# Designing a minibinder against an archaeal UPF0248 protein

The target, UPF0248 protein ENM72_04795 from a Desulfurococcaceae archaeon (possibly one domain of it): MFKVGVLAIKRLENYELIKKIIHTTPAEELGDYVIVVLDRKTISSLKEIKASEITKLMKDRLILGDAVIPLHRVVEIRRRGEVLWRRGA

The starting design, a 93-residue helical minibinder: SLEELYREVFALADLALAELEKHENGRLSPESMEKIRGYFAEMMELARAAGAEEIFRQAEEYLLYIENAAEFASPEGSREIMDDFRADLEALQ

This is the structural model for those sequences.
């Protein structure tokens, strides 16, 4: 009855993709990647940032200089307008 | 009923939040984390039994975020995660 392998298979896909982007993309091309973030304080509820704005990636959050974005609020990642990943897809 | 499912899921979310709030700067016990996993497992089983696929997926995904944040979460951060979980579930209604 116990499913040990289920937990080992699930990874935070947005974390892994952002980590890959940051580590494999030349700095001058990081601006091609757009990260769409949930912003609950507005009716539109969405905000866009560029991967070049990230100063540090942690397992649970993005650091953008003095701003912090929890990873669960990252809902979509694009490159040059093409969706690479969408939360819940 | 779907209304009853949401009521039960939110009650379980309240219990999970209470456990998460016992966390003080990296001091969430393995016992508390196991209770939280249990509450989310109950949410997922209720959703599966009701055929509510999107509620199941939301609960599964948020548990993953909670587990990844467990070493870093403050009580404030825990409330933020759970508030976002409730909001995402309400948007499905």
């Amino acid at each position: 009855m116990f499913k040990v392998g289920v937990l080992a298979i699930k990874r935070l896909e947005n974390y892994e993709l952002i980590k890959k982007i940051i580590h494999t993309t030349p700095a001058e091309e990081l601006g091609d990647y757009v990260i769409v973030v949930l912003d609950r304080k507005t009716i539109s509820s969405l905000k866009e940032i560029k991967a070049s704005e990230i100063t540090k990636l942690m397992k649970d959050r993005l650091i953008l200089g003095d701003a912090v974005i929890p990873l669960h609020r990252v809902v979509e990642i694009r490159r040059r307008g093409e969706v690479l990943w969408r939360r819940g897809a | 009923s779907l209304e009853e499912l949401y009521r039960e899921v939110f009650a379980l979310a309240d219990l999970a939040l209470a456990e998460l709030e016992k966390h003080e700067n990296g001091r969430l016990s393995p016992e508390s984390m196991e209770k939280i996993r249990g509450y989310f497992a109950e949410m997922m089983e209720l959703a599966r039994a009701a055929g509510a696929e999107e509620i199941f997926r939301q609960a599964e995904e948020y548990l993953l975020y909670i587990e990844n944040a467990a070493e870093f979460a403050s009580p404030e951060g825990s409330r933020e995660i759970m508030d976002d979980f409730r909001a995402d579930l309400e948007a499905l209604q």

At the starting site, the binder's helix 3 and the following loop lay against target residues K10, L12, N14, M58, D60, L71 and H72. Helix 4 also met target H72, and presented acidic side chains to target R40, R73 and R87.

All structures and changes in binding described here were computed, and none was measured. Each mutant was compared with the working design, the best one up to that point. Mutated positions always belong to the binder.

## Helix 3 and the following loop

The first mutant combined Y to F at position 65 with F to L at position 72, and computed binding went down. Binder Y65 had rested against target L12, L71 and H72 and hydrogen-bonded to N14, while binder F72 had covered target M58 and D60. The mutant could not be placed reliably on the target, so the cost of removing the hydroxyl could not be separated from that of removing the ring.

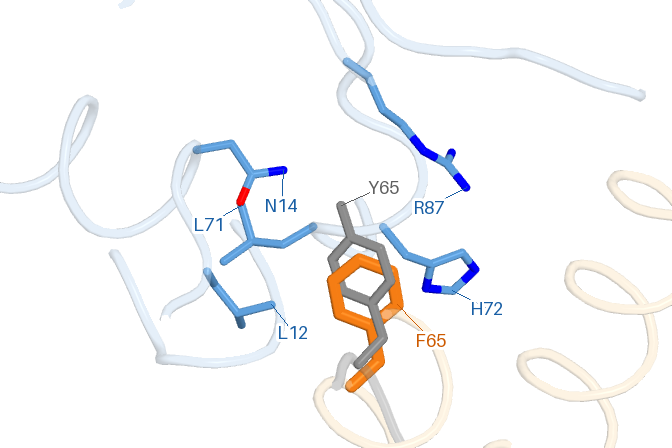
Y to F at position 65, with the old side chain gray, the new one orange, and target L12, N14, L71, H72 and R87 blue. Only one of the repeated predictions is pictured each time, with dashes for its possible hydrogen bonds; the text follows the consensus of the predictions, so the two can differ.

Pairing Y to F at position 65 with D to P at position 83 was predicted to be harmless. F65 still touched target L12 and H72 but lost L71 and the hydrogen bond to N14. Position 83, in helix 4, had no lasting contact either way. The tyrosine hydroxyl therefore seemed dispensable in this setting, but without a gain the starting design stayed.

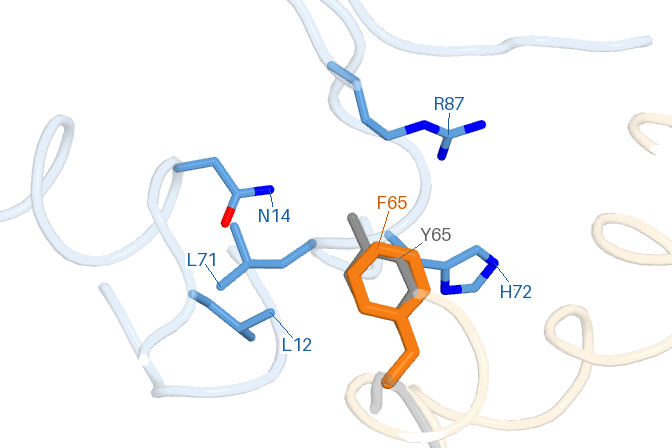
Y to F at position 65, beside target L12, N14, L71, H72 and R87.

With F to H at position 72 alone, computed binding went up. The binder shifted, this loop residue traded target M58 and D60 for K59, and binder N68 gained a hydrogen bond to the K59 backbone. A smaller, more polar ring may have suited this charged stretch of the target. The mutant became the working design.

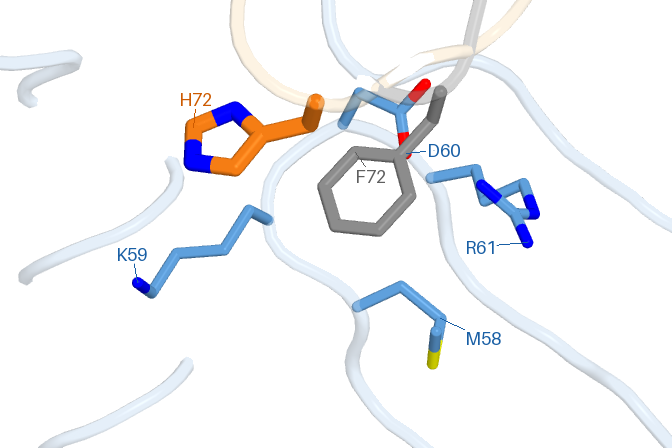
F to H at position 72, near target M58, K59, D60 and R61.

Three mutations together, L to A at position 64, Y to W at position 65 and S to N at position 74, were predicted to weaken binding greatly. Binder L64 had touched target K10, and binder S74 had hydrogen-bonded to target D60. No trustworthy complex emerged. Lost leucine packing, crowding by tryptophan and a disturbed loop were all possible causes.

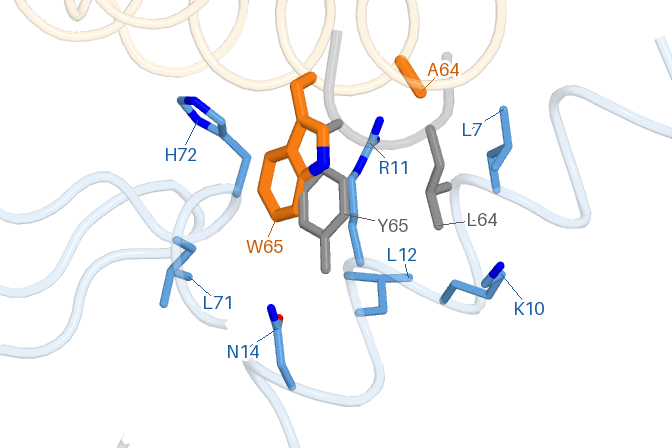
Y to W at position 65 and L to A at position 64, among target L7, K10, R11, L12, N14, L71 and H72.

## The face spanning helices 2, 3 and 4

The combination of R to Y at position 48, A to M at position 52 and E to I at position 61 was predicted to strengthen binding. Positions 48 and 52 had made no stable contact. In a shifted pose, Y48 in helix 2 lay against target M1, F2 and V4, and M52 grazed F2. Position 61, in helix 3, left target R87 for I9 and L12.

Binder E53 also reached target F2, and binder F56 reached F2 and V4. Burying this added nonpolar surface probably explained the gain, though no single mutation could be credited. All three were carried forward.

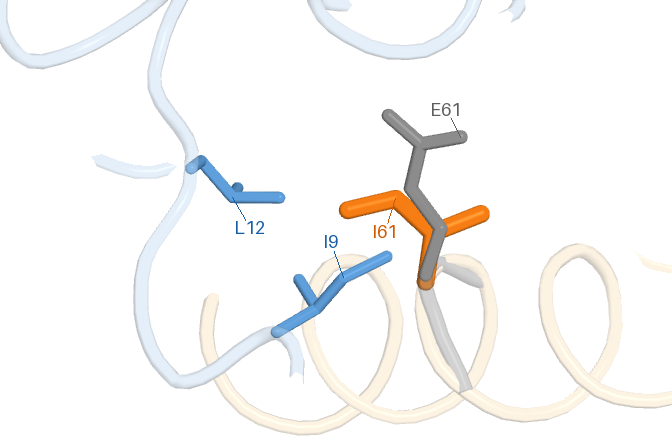
E to I at position 61 beside target I9 and L12, with the earlier binder overlaid on the mutant's pose.

Computed binding went down sharply with Y to R at position 48, F to R at position 56 and H to E at position 72. Neither arginine held on to the target's N-terminal patch, and the binder moved. Binder E72 formed a salt bridge with target R61, but this apparently could not replace the packing of two aromatic rings.

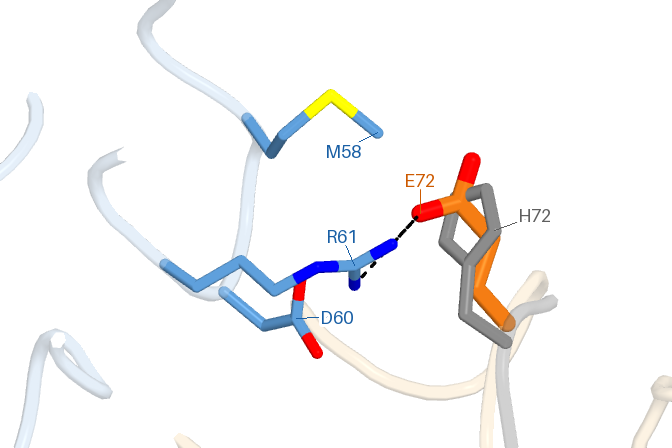
H to E at position 72, near target M58, D60 and R61.

Changing I to M at position 81 and L to F at position 92, both in helix 4, was predicted to be helpful. M81 sat against target H72, as isoleucine had, and position 92 stayed off the interface. Farther away, binder R57 gained a hydrogen bond to the backbone of target V4. The contacts at the mutated positions did not explain the improvement. Both mutations joined the working design.

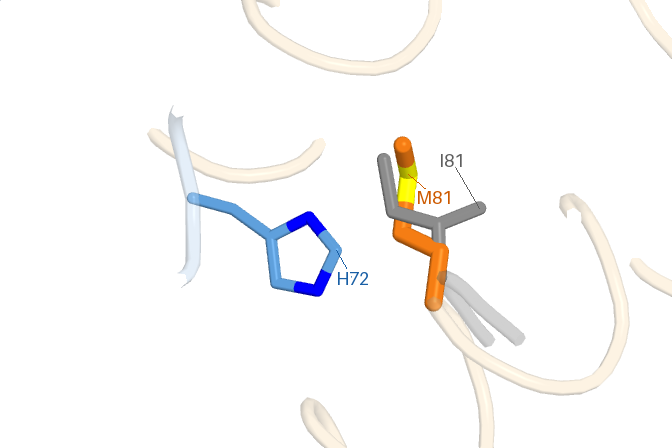
I to M at position 81, against target H72.

A mutant carrying Y to R at position 48, N to V at position 68 and M to F at position 81 was predicted to be very harmful. Arginine again failed to engage target M1, F2 and V4, and as the pose changed, binder E53 and F56 left that patch too. V68 touched target K59 but could not hydrogen-bond to it through its side chain, while F81 stayed on target H72. The loss of the N-terminal patch was a plausible contributor.

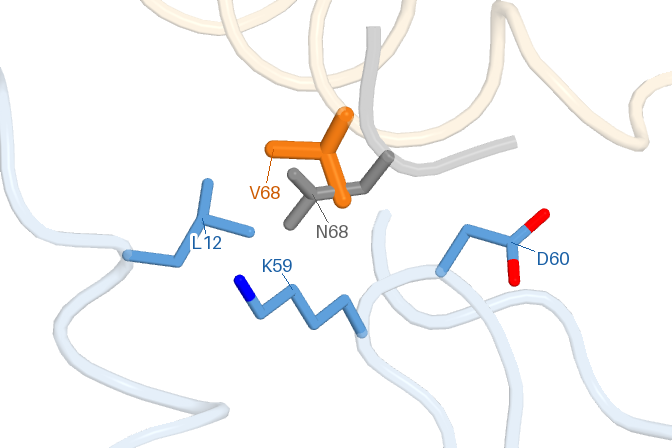
N to V at position 68, near target L12, K59 and D60.

On its own, F to I at position 56 was predicted to weaken binding. Isoleucine kept target F2 but lost V4, and binder Y48 lost M1 and V4. New contacts from binder M44 to target F2 and from binder E60 to target L7 did not compensate. Being hydrophobic seemed insufficient here: the broad ring probably both covered the patch and supported its neighbors' packing.

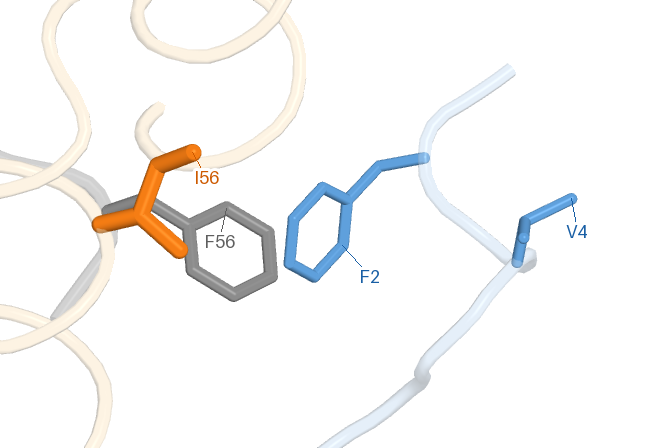
F to I at position 56, beside target F2 and V4.

Y to E at position 48 with E to Y at position 80 sent computed binding far down. The first mutation put a charge where a ring had covered nonpolar target residues, and the second removed the acid that had paired with target R73. Either could have mattered, since the prediction settled on no dependable arrangement.

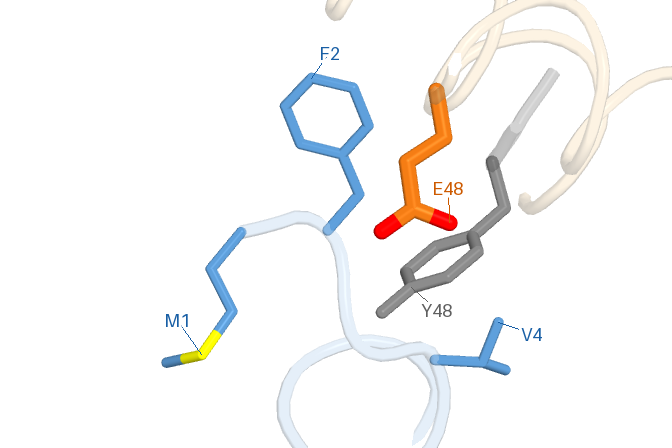
Y to E at position 48, with target M1, F2 and V4.

For Y to S at position 65 together with M to Q at position 81, the prediction was much weaker binding. Both original side chains had leaned on target H72, and the tyrosine also on L12 and L71. The mutant's position was uncertain, but a short serine and a polar glutamine would be expected to cover this surface poorly.

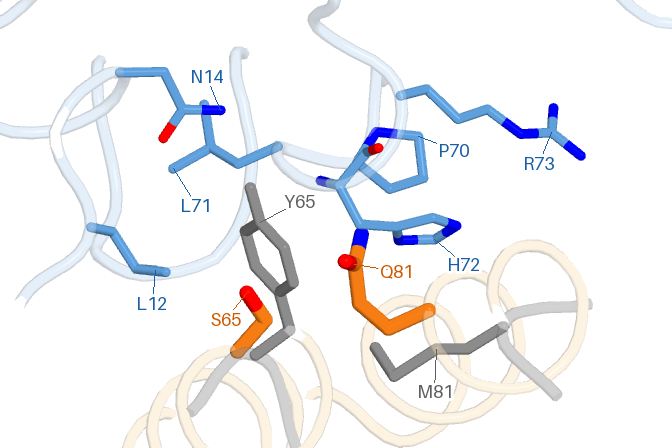
Y to S at position 65 and M to Q at position 81, overlaid on the working design's pose near target L12, N14, P70, L71, H72 and R73.

L to M at position 64 and E to Q at position 80 were together predicted to be strongly harmful. M64 kept target R11 and L12 but exchanged I9 for K10. Neutral Q80 still touched target R73, without the salt bridge. Binder R57 also lost its hold on target V4, L7 and I9. Two conservative substitutions thus disturbed separate parts of the interface, and their shares of the loss remained unknown.

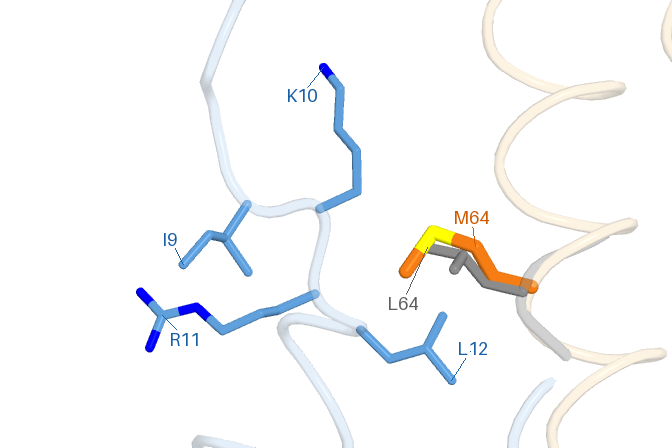
L to M at position 64, among target I9, K10, R11 and L12.

## Along helices 3 and 4

Computed binding went up with E to S at position 54 and A to M at position 87. Position 54 made no persistent contact before or after, and M87 lost the alanine's faint touch on target R40. Binder R57 gained packing against target V4, but the contacts offered no direct explanation. The working design took on both mutations.

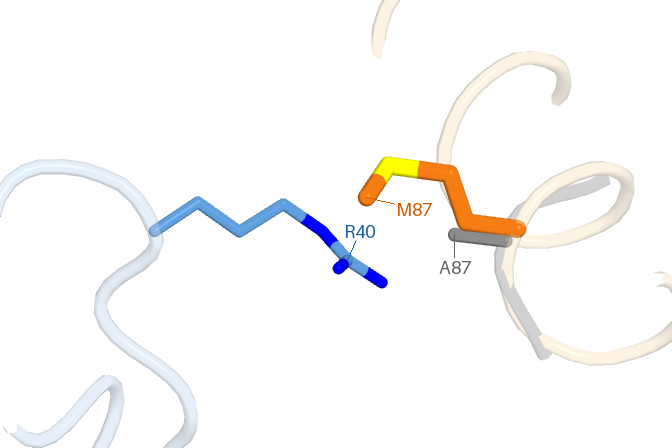
A to M at position 87, near target R40.

N to V at position 68, now tested alone, was predicted to be harmful. Asparagine had touched target K59 and hydrogen-bonded to its backbone, whereas valine lay against target L12 and D60. This suggested that a polar group matched to the backbone was worth more here than nonpolar contact.

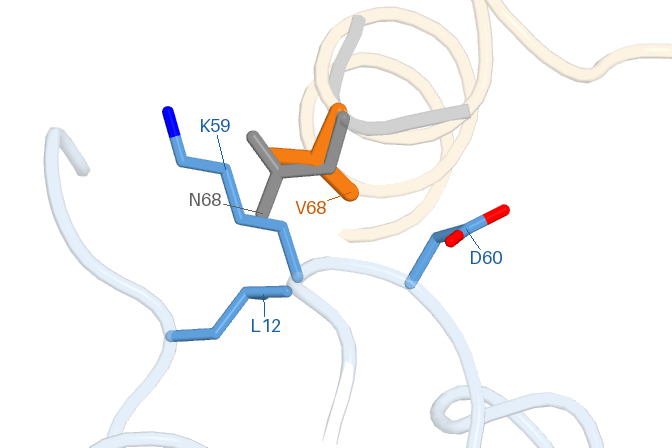
N to V at position 68, beside target L12, K59 and D60.

With N to W at position 68, H to K at position 72 and E to D at position 80, computed binding went down steeply. The original residues had engaged target K59, M58 and R61, and R73, respectively. The mutant had no reliable placement. Tryptophan may have been too bulky, lysine repelled by target R61, or aspartate too short to reach target R73.

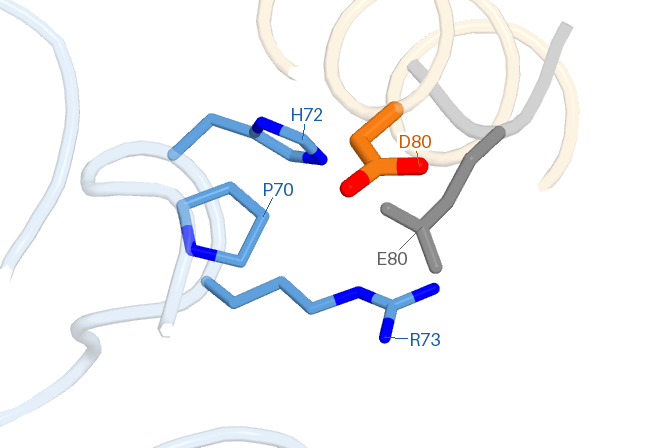
E to D at position 80, overlaid on the working design's pose near target P70, H72 and R73.

Combining F to N at position 56 with D to N at position 84 was predicted to weaken binding severely. Binder F56 had covered target F2 and V4, while binder D84 had hydrogen-bonded to target H72 and paired with R73. No credible complex was found, perhaps because a ring and a charge were removed from distant parts of the site at once.

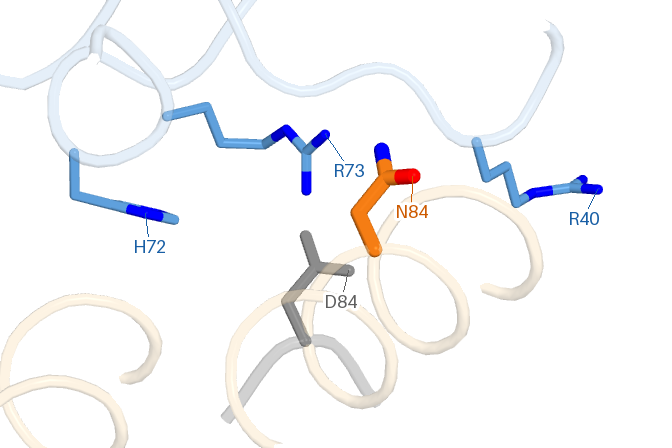
D to N at position 84, near target R40, H72 and R73.

Y to F at position 65 with M to E at position 87 brought a large fall in computed binding. The mutant could not be positioned with confidence, although binder M87 had made no regular target contact. Since F65 had once been tolerated, the glutamate or a greater reliance on the hydrogen bond to target N14 might have been responsible.

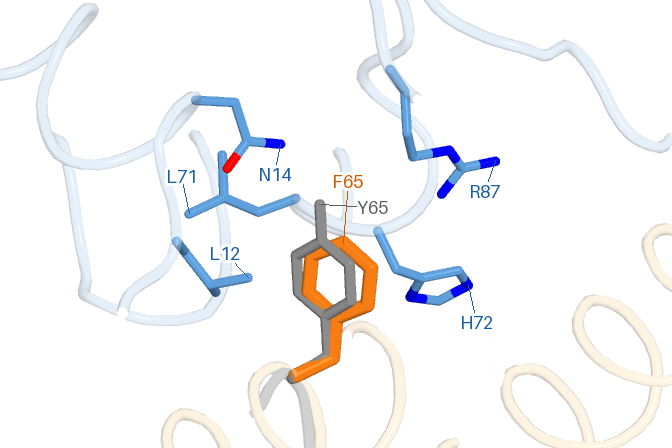
Y to F at position 65, with target L12, N14, L71, H72 and R87.

## What the predictions favored

The best design was the working design reached with S54 and M87, which also carried Y48, M52, I61, H72, M81 and F92. It had a confidently modelled interface and was predicted to bind far better than the start.

Its sequence: SLEELYREVFALADLALAELEKHENGRLSPESMEKIRGYFAEMMELAYAAGMESIFRQAEIYLLYIENAAEHASPEGSREMMDDFRMDLEAFQ

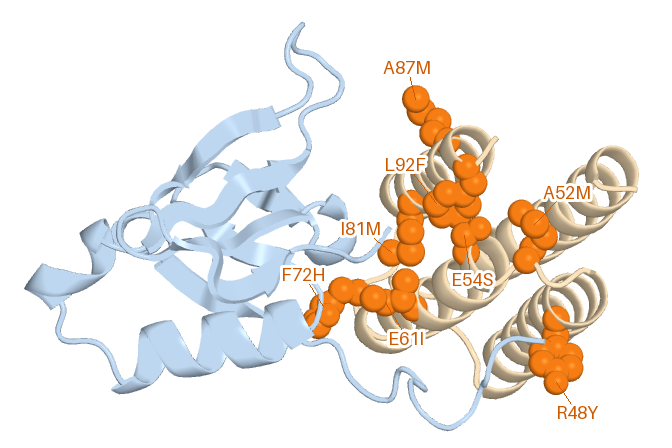
The final complex, with the target pale blue, the binder pale orange, and side chains that differ from the start as orange spheres.

The predictions favored aromatic binder residues at positions 48 and 56 over target M1, F2 and V4, and aliphatic ones at 61 and 64 against target I9 and L12. Between these patches, binder R57 and E60 hydrogen-bonded to the target backbone. Position 65 was best left as a tyrosine spanning target L12, N14, L71 and H72, with methionine at 81 also meeting that histidine.

Polar contacts completed the site: asparagine at 68 for the target's K59 backbone, histidine at 72 beside target M58 and R61, acids at 80 and 84 for target R73, and an acid at 88 for target R87.

Single mutations argued against isoleucine at 56 and valine at 68. Combined mutations argued, less decisively, against charged or small polar residues at 48 and 56, a large change in size at 65, and shortening or neutralizing the acids facing target R73.